Biochemist: The target is the ribosomal processing cysteine protease Prp from Bacillota: MTTIIIRKDHEGIYRGFYCMGHAGYAKKRLFGTEPDILCAAISVLVQSTIGSLSQLAGEELKLTQNEETGFIKCDFQDVLQDKSVFLMDSMVFSLQNLSRQYGEQYLQVKIEEV

The starting nanobody, numbered sequentially along its chain, is: QVQLQESGGGLVQPGGSLRLSCAASGFTGERRGMSWVRQAPGEGREWVSSITGRRSTTYYADSVKGRFTIARDNVKNTLYLLMDSLKSDDTAVYYCAKIGIRLEDGPQYSYWGQGTQVTVSS

Modelled complex:
């Protein structure tokens, strides 16, 4: 199961997010293994959003990763610009759609007040 | 649409001084981190100085500490590098760069200027 925690302050302003775990959607088959398509989709959404925030919107991000565990934490160093808020809204919207499509046993999106 | 443009380089004698400027556009927020990075001929890029955070905390490479001063003017959106007591070893192209992602082992830069040449020779 992958859990995405969206961090907002008491005014609803994005402060960051973090991702834990693996989706575990891929199942072993009798004659081989399949790629975890949900894990791949989550990774593309998250990594694409990080890239867009930093390289297109010019945001400064602090990124902490552990590839072995699949952990990613992204902290925003300042209040996001409007275009960056839109990028975050887009990522959250897409992740919530994936959660509904594949089931909450594989992906959960939660809001945490910080 | 972030754009960075350095200026103020030139030829100077050892012991001389220069002020480099970096005009920045396309991002907001006074707290955005910036660095100066230099590259001597045939060498890799060498980090020189950074200014980061809300309080404009400054950091310097040991090779320039006490001689160089990084500053920024948030009204003009301009980064400066004040270089004193210049040595021949300071000869390089100087780039300003915007910090995009801070990792535990150092920053990754999202934008680079075109560079300005500093030459220190007698």
């Amino acid at each position: 199961m992958t859990t995405i925690i969206i961090r907002k302050d008491h005014e609803g302003i994005y402060r960051g997010f973090y991702c834990m775990g693996h989706a575990g959607y891929a199942k072993k088959r009798l004659f081989g293994t399949e790629p975890d398509i949900l894990c791949a989709a989550i990774s593309v959404l998250v990594q694409s959003t990080i890239g867009s925030l930093s390289q297109l919107a010019g945001e400064e991000l602090k990124l902490t990763q552990n590839e072995e565990t699949g952990f990613i934490k992204c902290d925003f160093q300042d209040v996001l610009q409007d275009k960056s808020v839109f990028l975050m809204d887009s990522m959250v919207f897409s992740l919530q759609n994936l959660s509904r499509q594949y089931g909450e046993q594989y992906l959960q999106v939660k809001i945490e007040e910080v | 649409q972030v754009q960075l443009q350095e200026s103020g380089g030139g030829l100077v004698q050892p012991g001389g001084s220069l002020r480099l400027s970096c005009a920045a556009s396309g991002f907001t927020g006074e707290r955005r981190g910036m660095s100066w990075v230099r590259q001597a001929p045939g060498e890799g890029r060498e980090w020189v100085s950074s200014i980061t955070g809300r309080r404009s905390t400054t950091y310097y490479a040991d090779s320039v500490k006490g001689r160089f001063t990084i500053a920024r003017d948030n009204v003009k959106n301009t980064l400066y590098l004040l270089m004193d007591s210049l040595k021949s070893d300071d000869t390089a192209v100087y780039y300003c760069a915007k910090i995009g992602i801070r990792l535990e082992d150092g920053p990754q830069y999202s934008y680079w200027g075109q560079g300005t040449q500093v030459t220190v020779s007698s």

Structural biologist: All structures and binding outcomes here are computed predictions, not measurements.

Biochemist: The first variant changes R to W at position 102, in CDR3. The arginine forms a salt bridge with target E60 and hydrogen-bonds to Q77. What is the predicted consequence for binding?

Structural biologist: Improvement. The tryptophan hydrogen-bonds to target E60, lies against E60 and K62, and keeps the backbone bonds to L61 and L63, though binder I99 eases off E60. Its broad ring probably covers this strand well. This is now the best design so far.

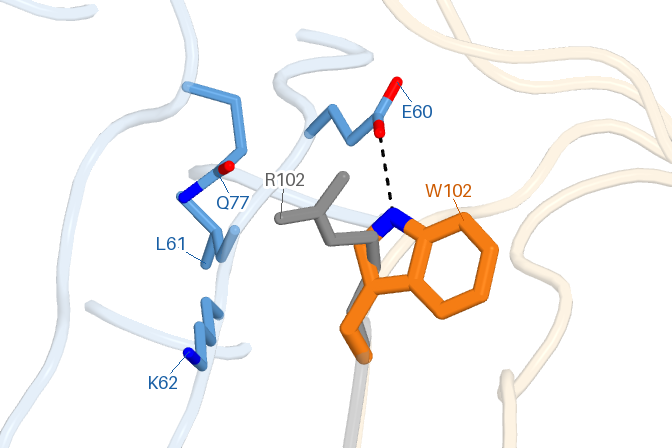
R to W at position 102, with the old side chain gray, the new one orange, and target E60, L61, K62 and Q77 blue. Throughout, dashed lines are the polar contacts of just the one model drawn; the description keeps to bonds found in a majority of the models.

Biochemist: Binder G100 shares a backbone hydrogen bond with target L61. What is the net effect of G to Q at position 100?

Structural biologist: A large predicted loss in binding. No reliable pose emerges, so contacts cannot explain it, and glycine stays.

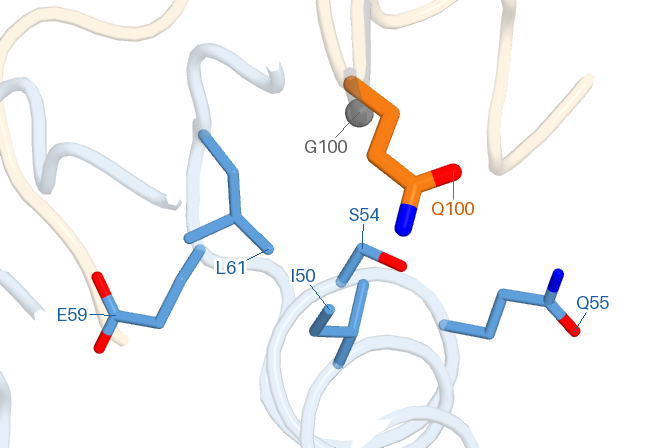
G to Q at position 100, overlaid on the earlier pose, near target S54, E59 and L61.

Biochemist: Binder Q108, in CDR3, has no steady target contact. What would you anticipate from Q to I at position 108?

Structural biologist: Essentially no change in predicted binding. Isoleucine finds no partner either, which probably explains it, and is not kept.

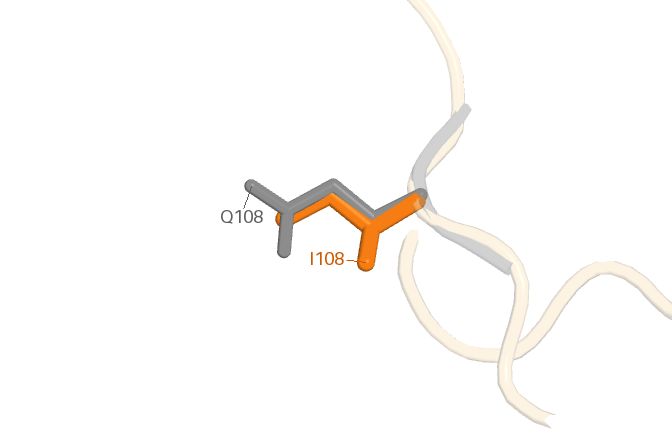
Q to I at position 108, with no target residue close enough to draw.

Biochemist: Next come G to F at position 29, R to K at 32, R to D at 55 and G to Q at 100. Binder R32 bonds to target G58 and E59, and G100 to target L61; the other two lack steady contacts. Is binding tightened or loosened?

Structural biologist: Greatly tightened, by the look of the prediction, and all four carry forward. Q100 keeps the L61 bond, nestles against target S54 and G58, and hydrogen-bonds to the backbones of S54, G58 and E59. K32 only grazes the target, while F29 and D55 make no steady contact. W102 gains target Q77, while binder K98, I101 and Y111 each lose a contact. Since glutamine fares badly alone, it seems to need a companion substitution, perhaps the one that withdraws R32 from target G58 and E59.

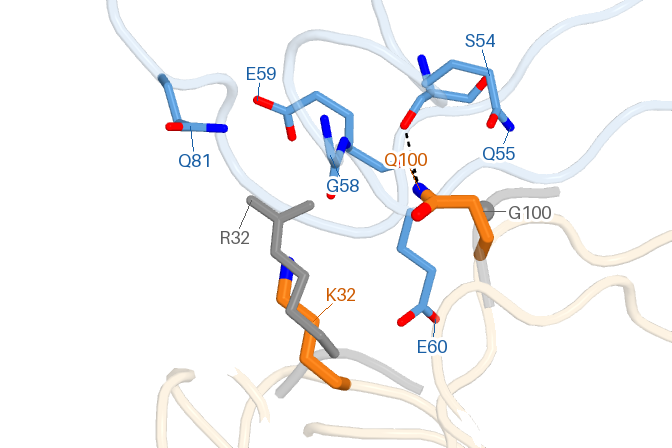
G to Q at position 100 and R to K at 32, near target S54, G58, E59 and E60.

Biochemist: Binder W102 now covers target E60, K62 and Q77. With W to V at position 102, would the binder hold more firmly?

Structural biologist: No, far less firmly in the prediction, and without a dependable pose. Valine is probably too small to span those residues.

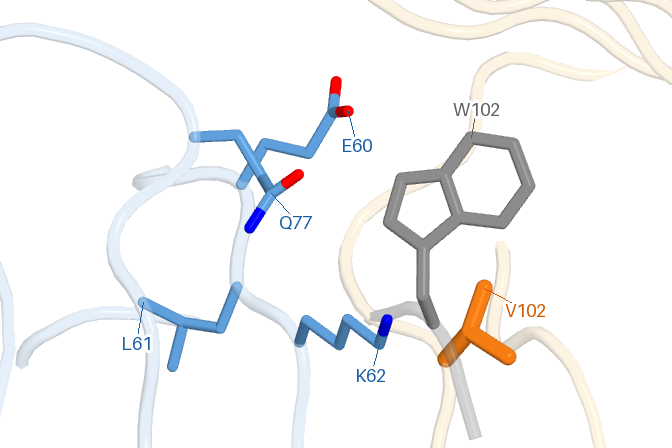
W to V at position 102, overlaid on the earlier pose, near target E60, K62 and Q77.

Biochemist: Take G to Y at position 33, R to Y at 54, L to W at 103 and E to S at 104. In order, the originals bond to target E60, pair with D78, rest on L63, and brush L63 and T64. The predicted consequence, briefly?

Structural biologist: Steep decline. The complex has no convincing arrangement. Three new aromatic rings may crowd the interface, but no single substitution can be blamed.

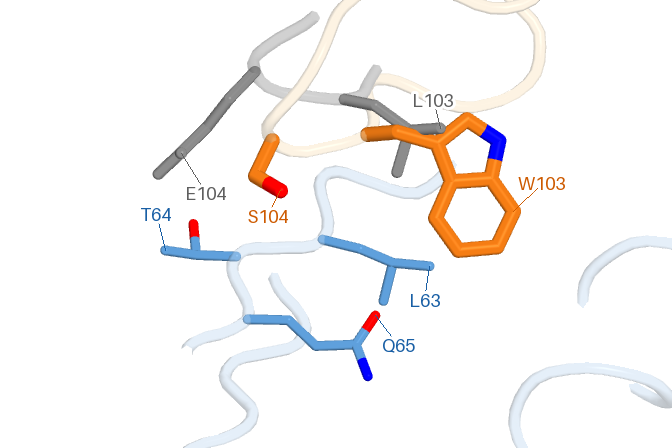
L to W at position 103 and E to S at 104, near target L63, T64 and Q65.

Biochemist: What is the net effect of R to L at position 31, R to N at 54, P to A at 107 and Y to F at 109? Both arginines form salt bridges with target D78; the others have no steady partner.

Structural biologist: A net loss in predicted binding. Both bridges disappear, and L103 slips off target L63, although E104 gains target T64. Losing the charge pairing is a plausible cause.

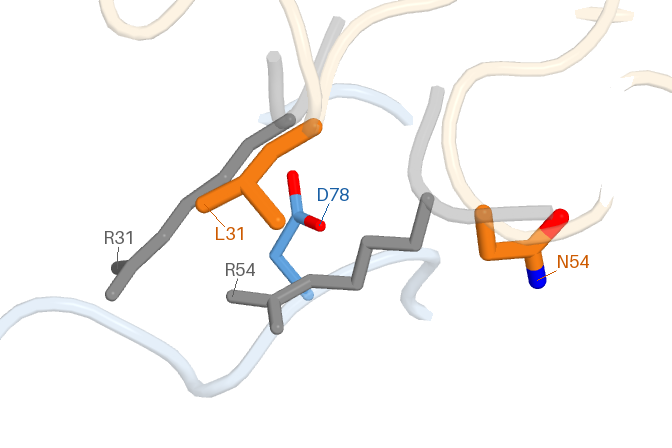
R to L at position 31 and R to N at 54, near target D78.

Biochemist: Binder I99 only skims target E60. What would you expect from I to L at position 99?

Structural biologist: A large predicted decline, with no trustworthy pose. So slight a contact doesn't explain it; isoleucine's branching near the backbone may help shape CDR3.

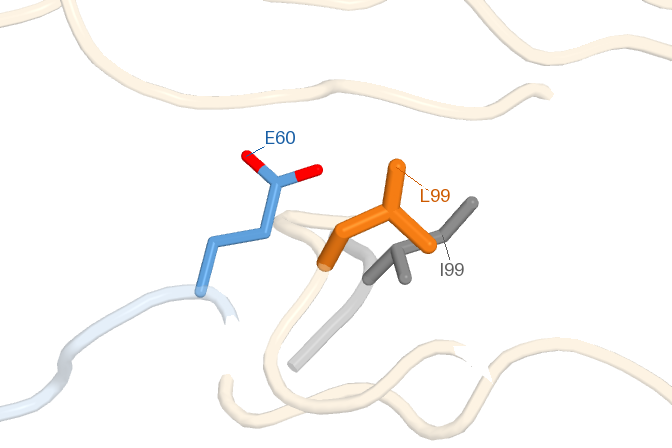
I to L at position 99, near target E60.

Biochemist: Consider F to Y at position 29, T to S at 52, Q to G at 100 and L to D at 103. The first two lack steady contacts, Q100 bonds to the target's backbone, and L103 rests on target L63. Tightened or loosened?

Structural biologist: Much loosened, as modelled. Glycine keeps only the bond to target L61, and aspartate hardly reaches L63. Binder K98 and I101 regain contacts, but W102 loses target Q77. The missing glutamine bonds and hydrophobic packing probably both matter.

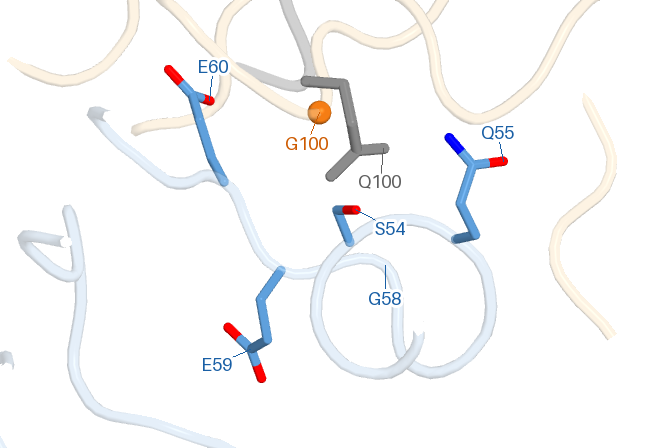
Q to G at position 100, near target S54, G58 and E59.

Biochemist: Would the hold be firmer with K to R at position 32, Q to K at 100, W to E at 102 and L to F at 103? K32 grazes target G58 and E60, and the others line the target strand from L61 to L63.

Structural biologist: No, it is predicted to be far weaker, with no settled pose. Among other possibilities, the new glutamate may repel target E60.

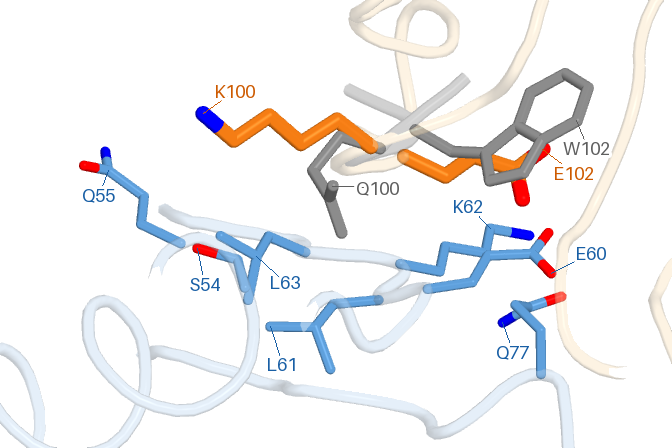
W to E at position 102 and Q to K at 100, near target S54, E60 and K62.

Biochemist: Now R to Q at position 54, Q to L at 100, I to F at 101 and E to D at 104. R54 pairs with target D78, Q100 and I101 both touch target S54, and I101 and, faintly, E104 meet target L63. Your short verdict?

Structural biologist: A sharp predicted decline, leaving the placement uncertain. Leucine cannot make glutamine's side-chain hydrogen bonds, and phenylalanine may be too bulky, but the effects aren't separable.

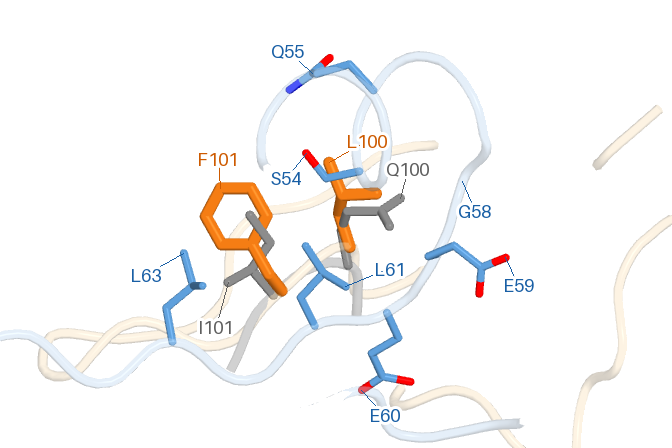
Q to L at position 100 and I to F at 101, near target S54, G58 and L63.

Biochemist: What is the net effect of R to G at position 31, R to K at 54, W to V at 102 and E to D at 104? The arginines hold target D78, W102 covers target E60 and K62, and E104 brushes target T64.

Structural biologist: A large computed loss, without a clear pose. The valine is very damaging alone, so it may suffice here.

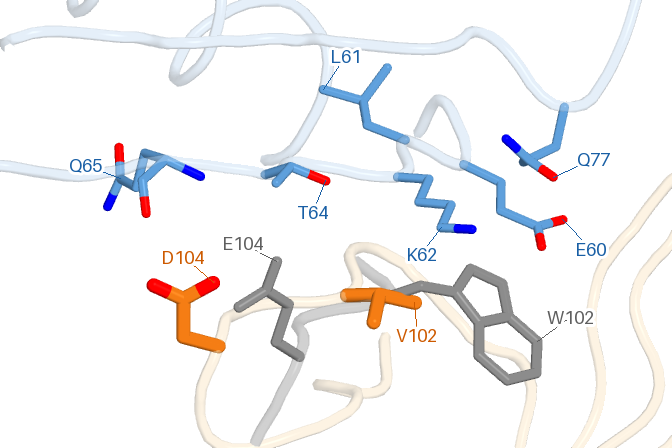
W to V at position 102 and E to D at 104, near target E60, K62 and T64.

Biochemist: And what do you anticipate from W to N at position 102, where the ring hydrogen-bonds to target E60?

Structural biologist: A large predicted decline, again with no reliable complex. Asparagine can also donate a hydrogen bond, which suggests tryptophan's broad surface matters.

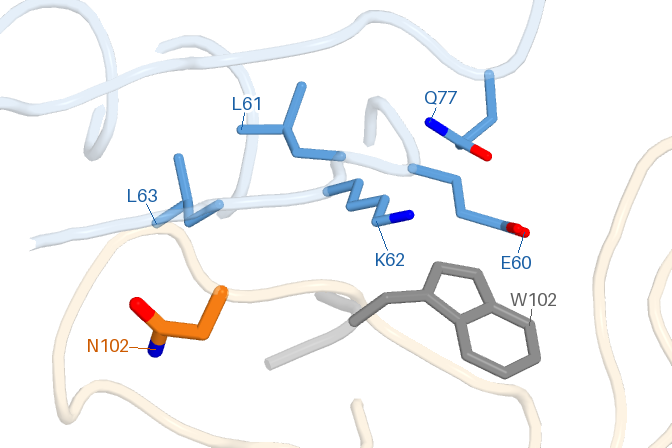
W to N at position 102, overlaid on the earlier pose, near target E60, K62 and Q77.

Biochemist: Another variant has R to K at position 31, R to E at 54, I to L at 99 and I to V at 101. The arginines pair with target D78, I99 skims target E60, and I101 meets target S54 and L63. Tighter or looser?

Structural biologist: Far looser, the prediction suggests, with no credible pose. The leucine is already harmful alone, and glutamate may repel target D78.

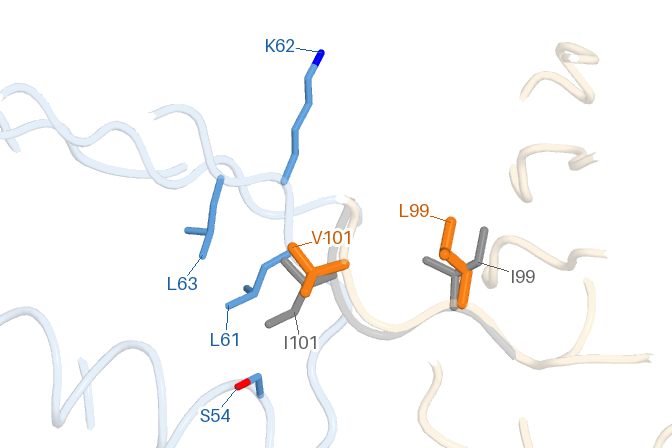
I to V at position 101 and I to L at 99, overlaid on the earlier pose, near target S54, L61 and L63.

Biochemist: Binder Q100 reaches the backbones of target S54, G58 and E59. Would Q to N at position 100 hold more firmly?

Structural biologist: No, less firmly, as modelled. The bond to target L61 remains, but those three vanish, while K32 gains a bond to target G58 and I101 meets target L61. Asparagine, one carbon shorter, apparently cannot reach.

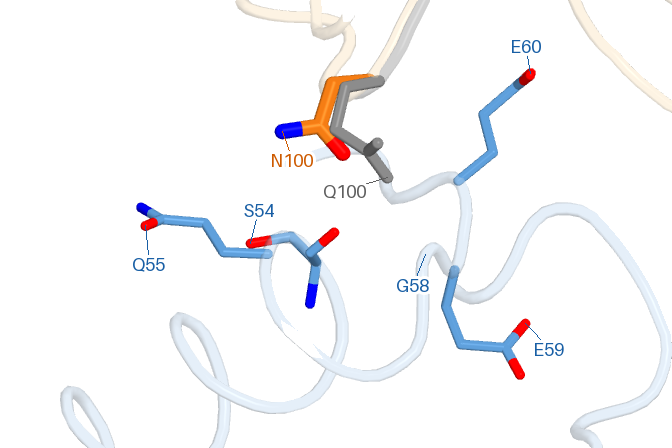
Q to N at position 100, near target S54, G58 and E59.

Biochemist: Take R to K at position 31, K to S at 32, R to F at 54 and I to V at 101. On the target, the arginines engage D78, the lysine grazes G58 and E60, and the isoleucine touches S54 and L63. The predicted consequence, briefly?

Structural biologist: Severe decline. Without a dependable pose, I can only suspect poorer charge pairing and reduced packing.

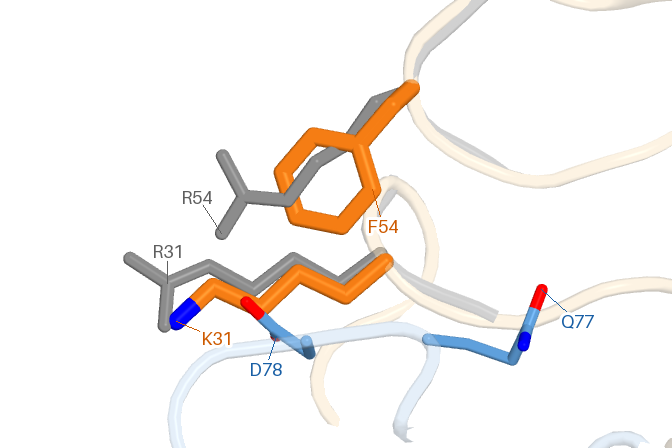
R to F at position 54 and R to K at 31, overlaid on the earlier pose, near target Q77 and D78.

Biochemist: Binder G33, in CDR1, bonds through its backbone to target E60. What is the net effect of G to R at position 33?

Structural biologist: A large predicted loss, with no well-defined complex. Despite the nearby negative charge, there may be no room for a long side chain.

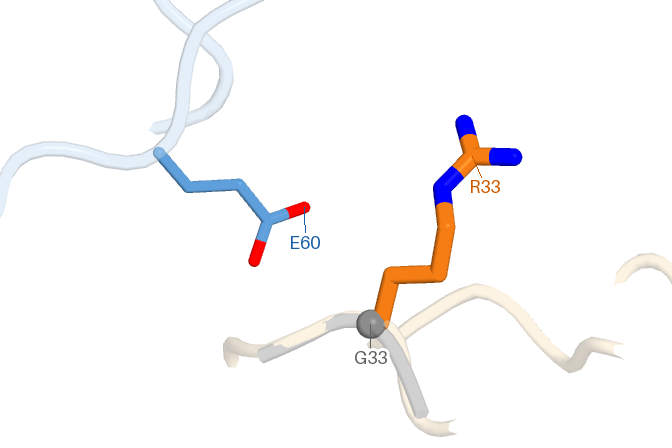
G to R at position 33, overlaid on the earlier pose, near target E60.

Biochemist: Which design ranks best overall?

Structural biologist: The one carrying F29, K32, D55, Q100 and W102, predicted to bind far better than the start: QVQLQESGGGLVQPGGSLRLSCAASGFTFERKGMSWVRQAPGEGREWVSSITGRDSTTYYADSVKGRFTIARDNVKNTLYLLMDSLKSDDTAVYYCAKIQIWLEDGPQYSYWGQGTQVTVSS

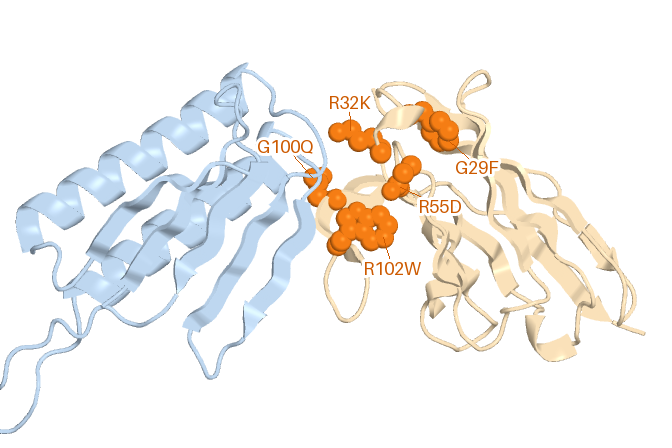
The whole final complex, with the target pale blue, the binder pale orange and side chains that differ from the start as orange spheres.

Biochemist: So what does this target want from a binder?

Structural biologist: The predictions favor a CDR3 that pairs its backbone with target L61 and L63. On the binder, they favor tryptophan's broad ring at 102, hydrophobic I101 and L103, and glutamine at 100 to reach the target's backbone, though its benefit appears only after the joint changes at 29, 32 and 55. Arginines at 31 and 54 complement target D78, although neither is varied alone. Keep binder G33 and I99, and avoid bulk at 33, a shorter amide at 100 and small side chains at 102.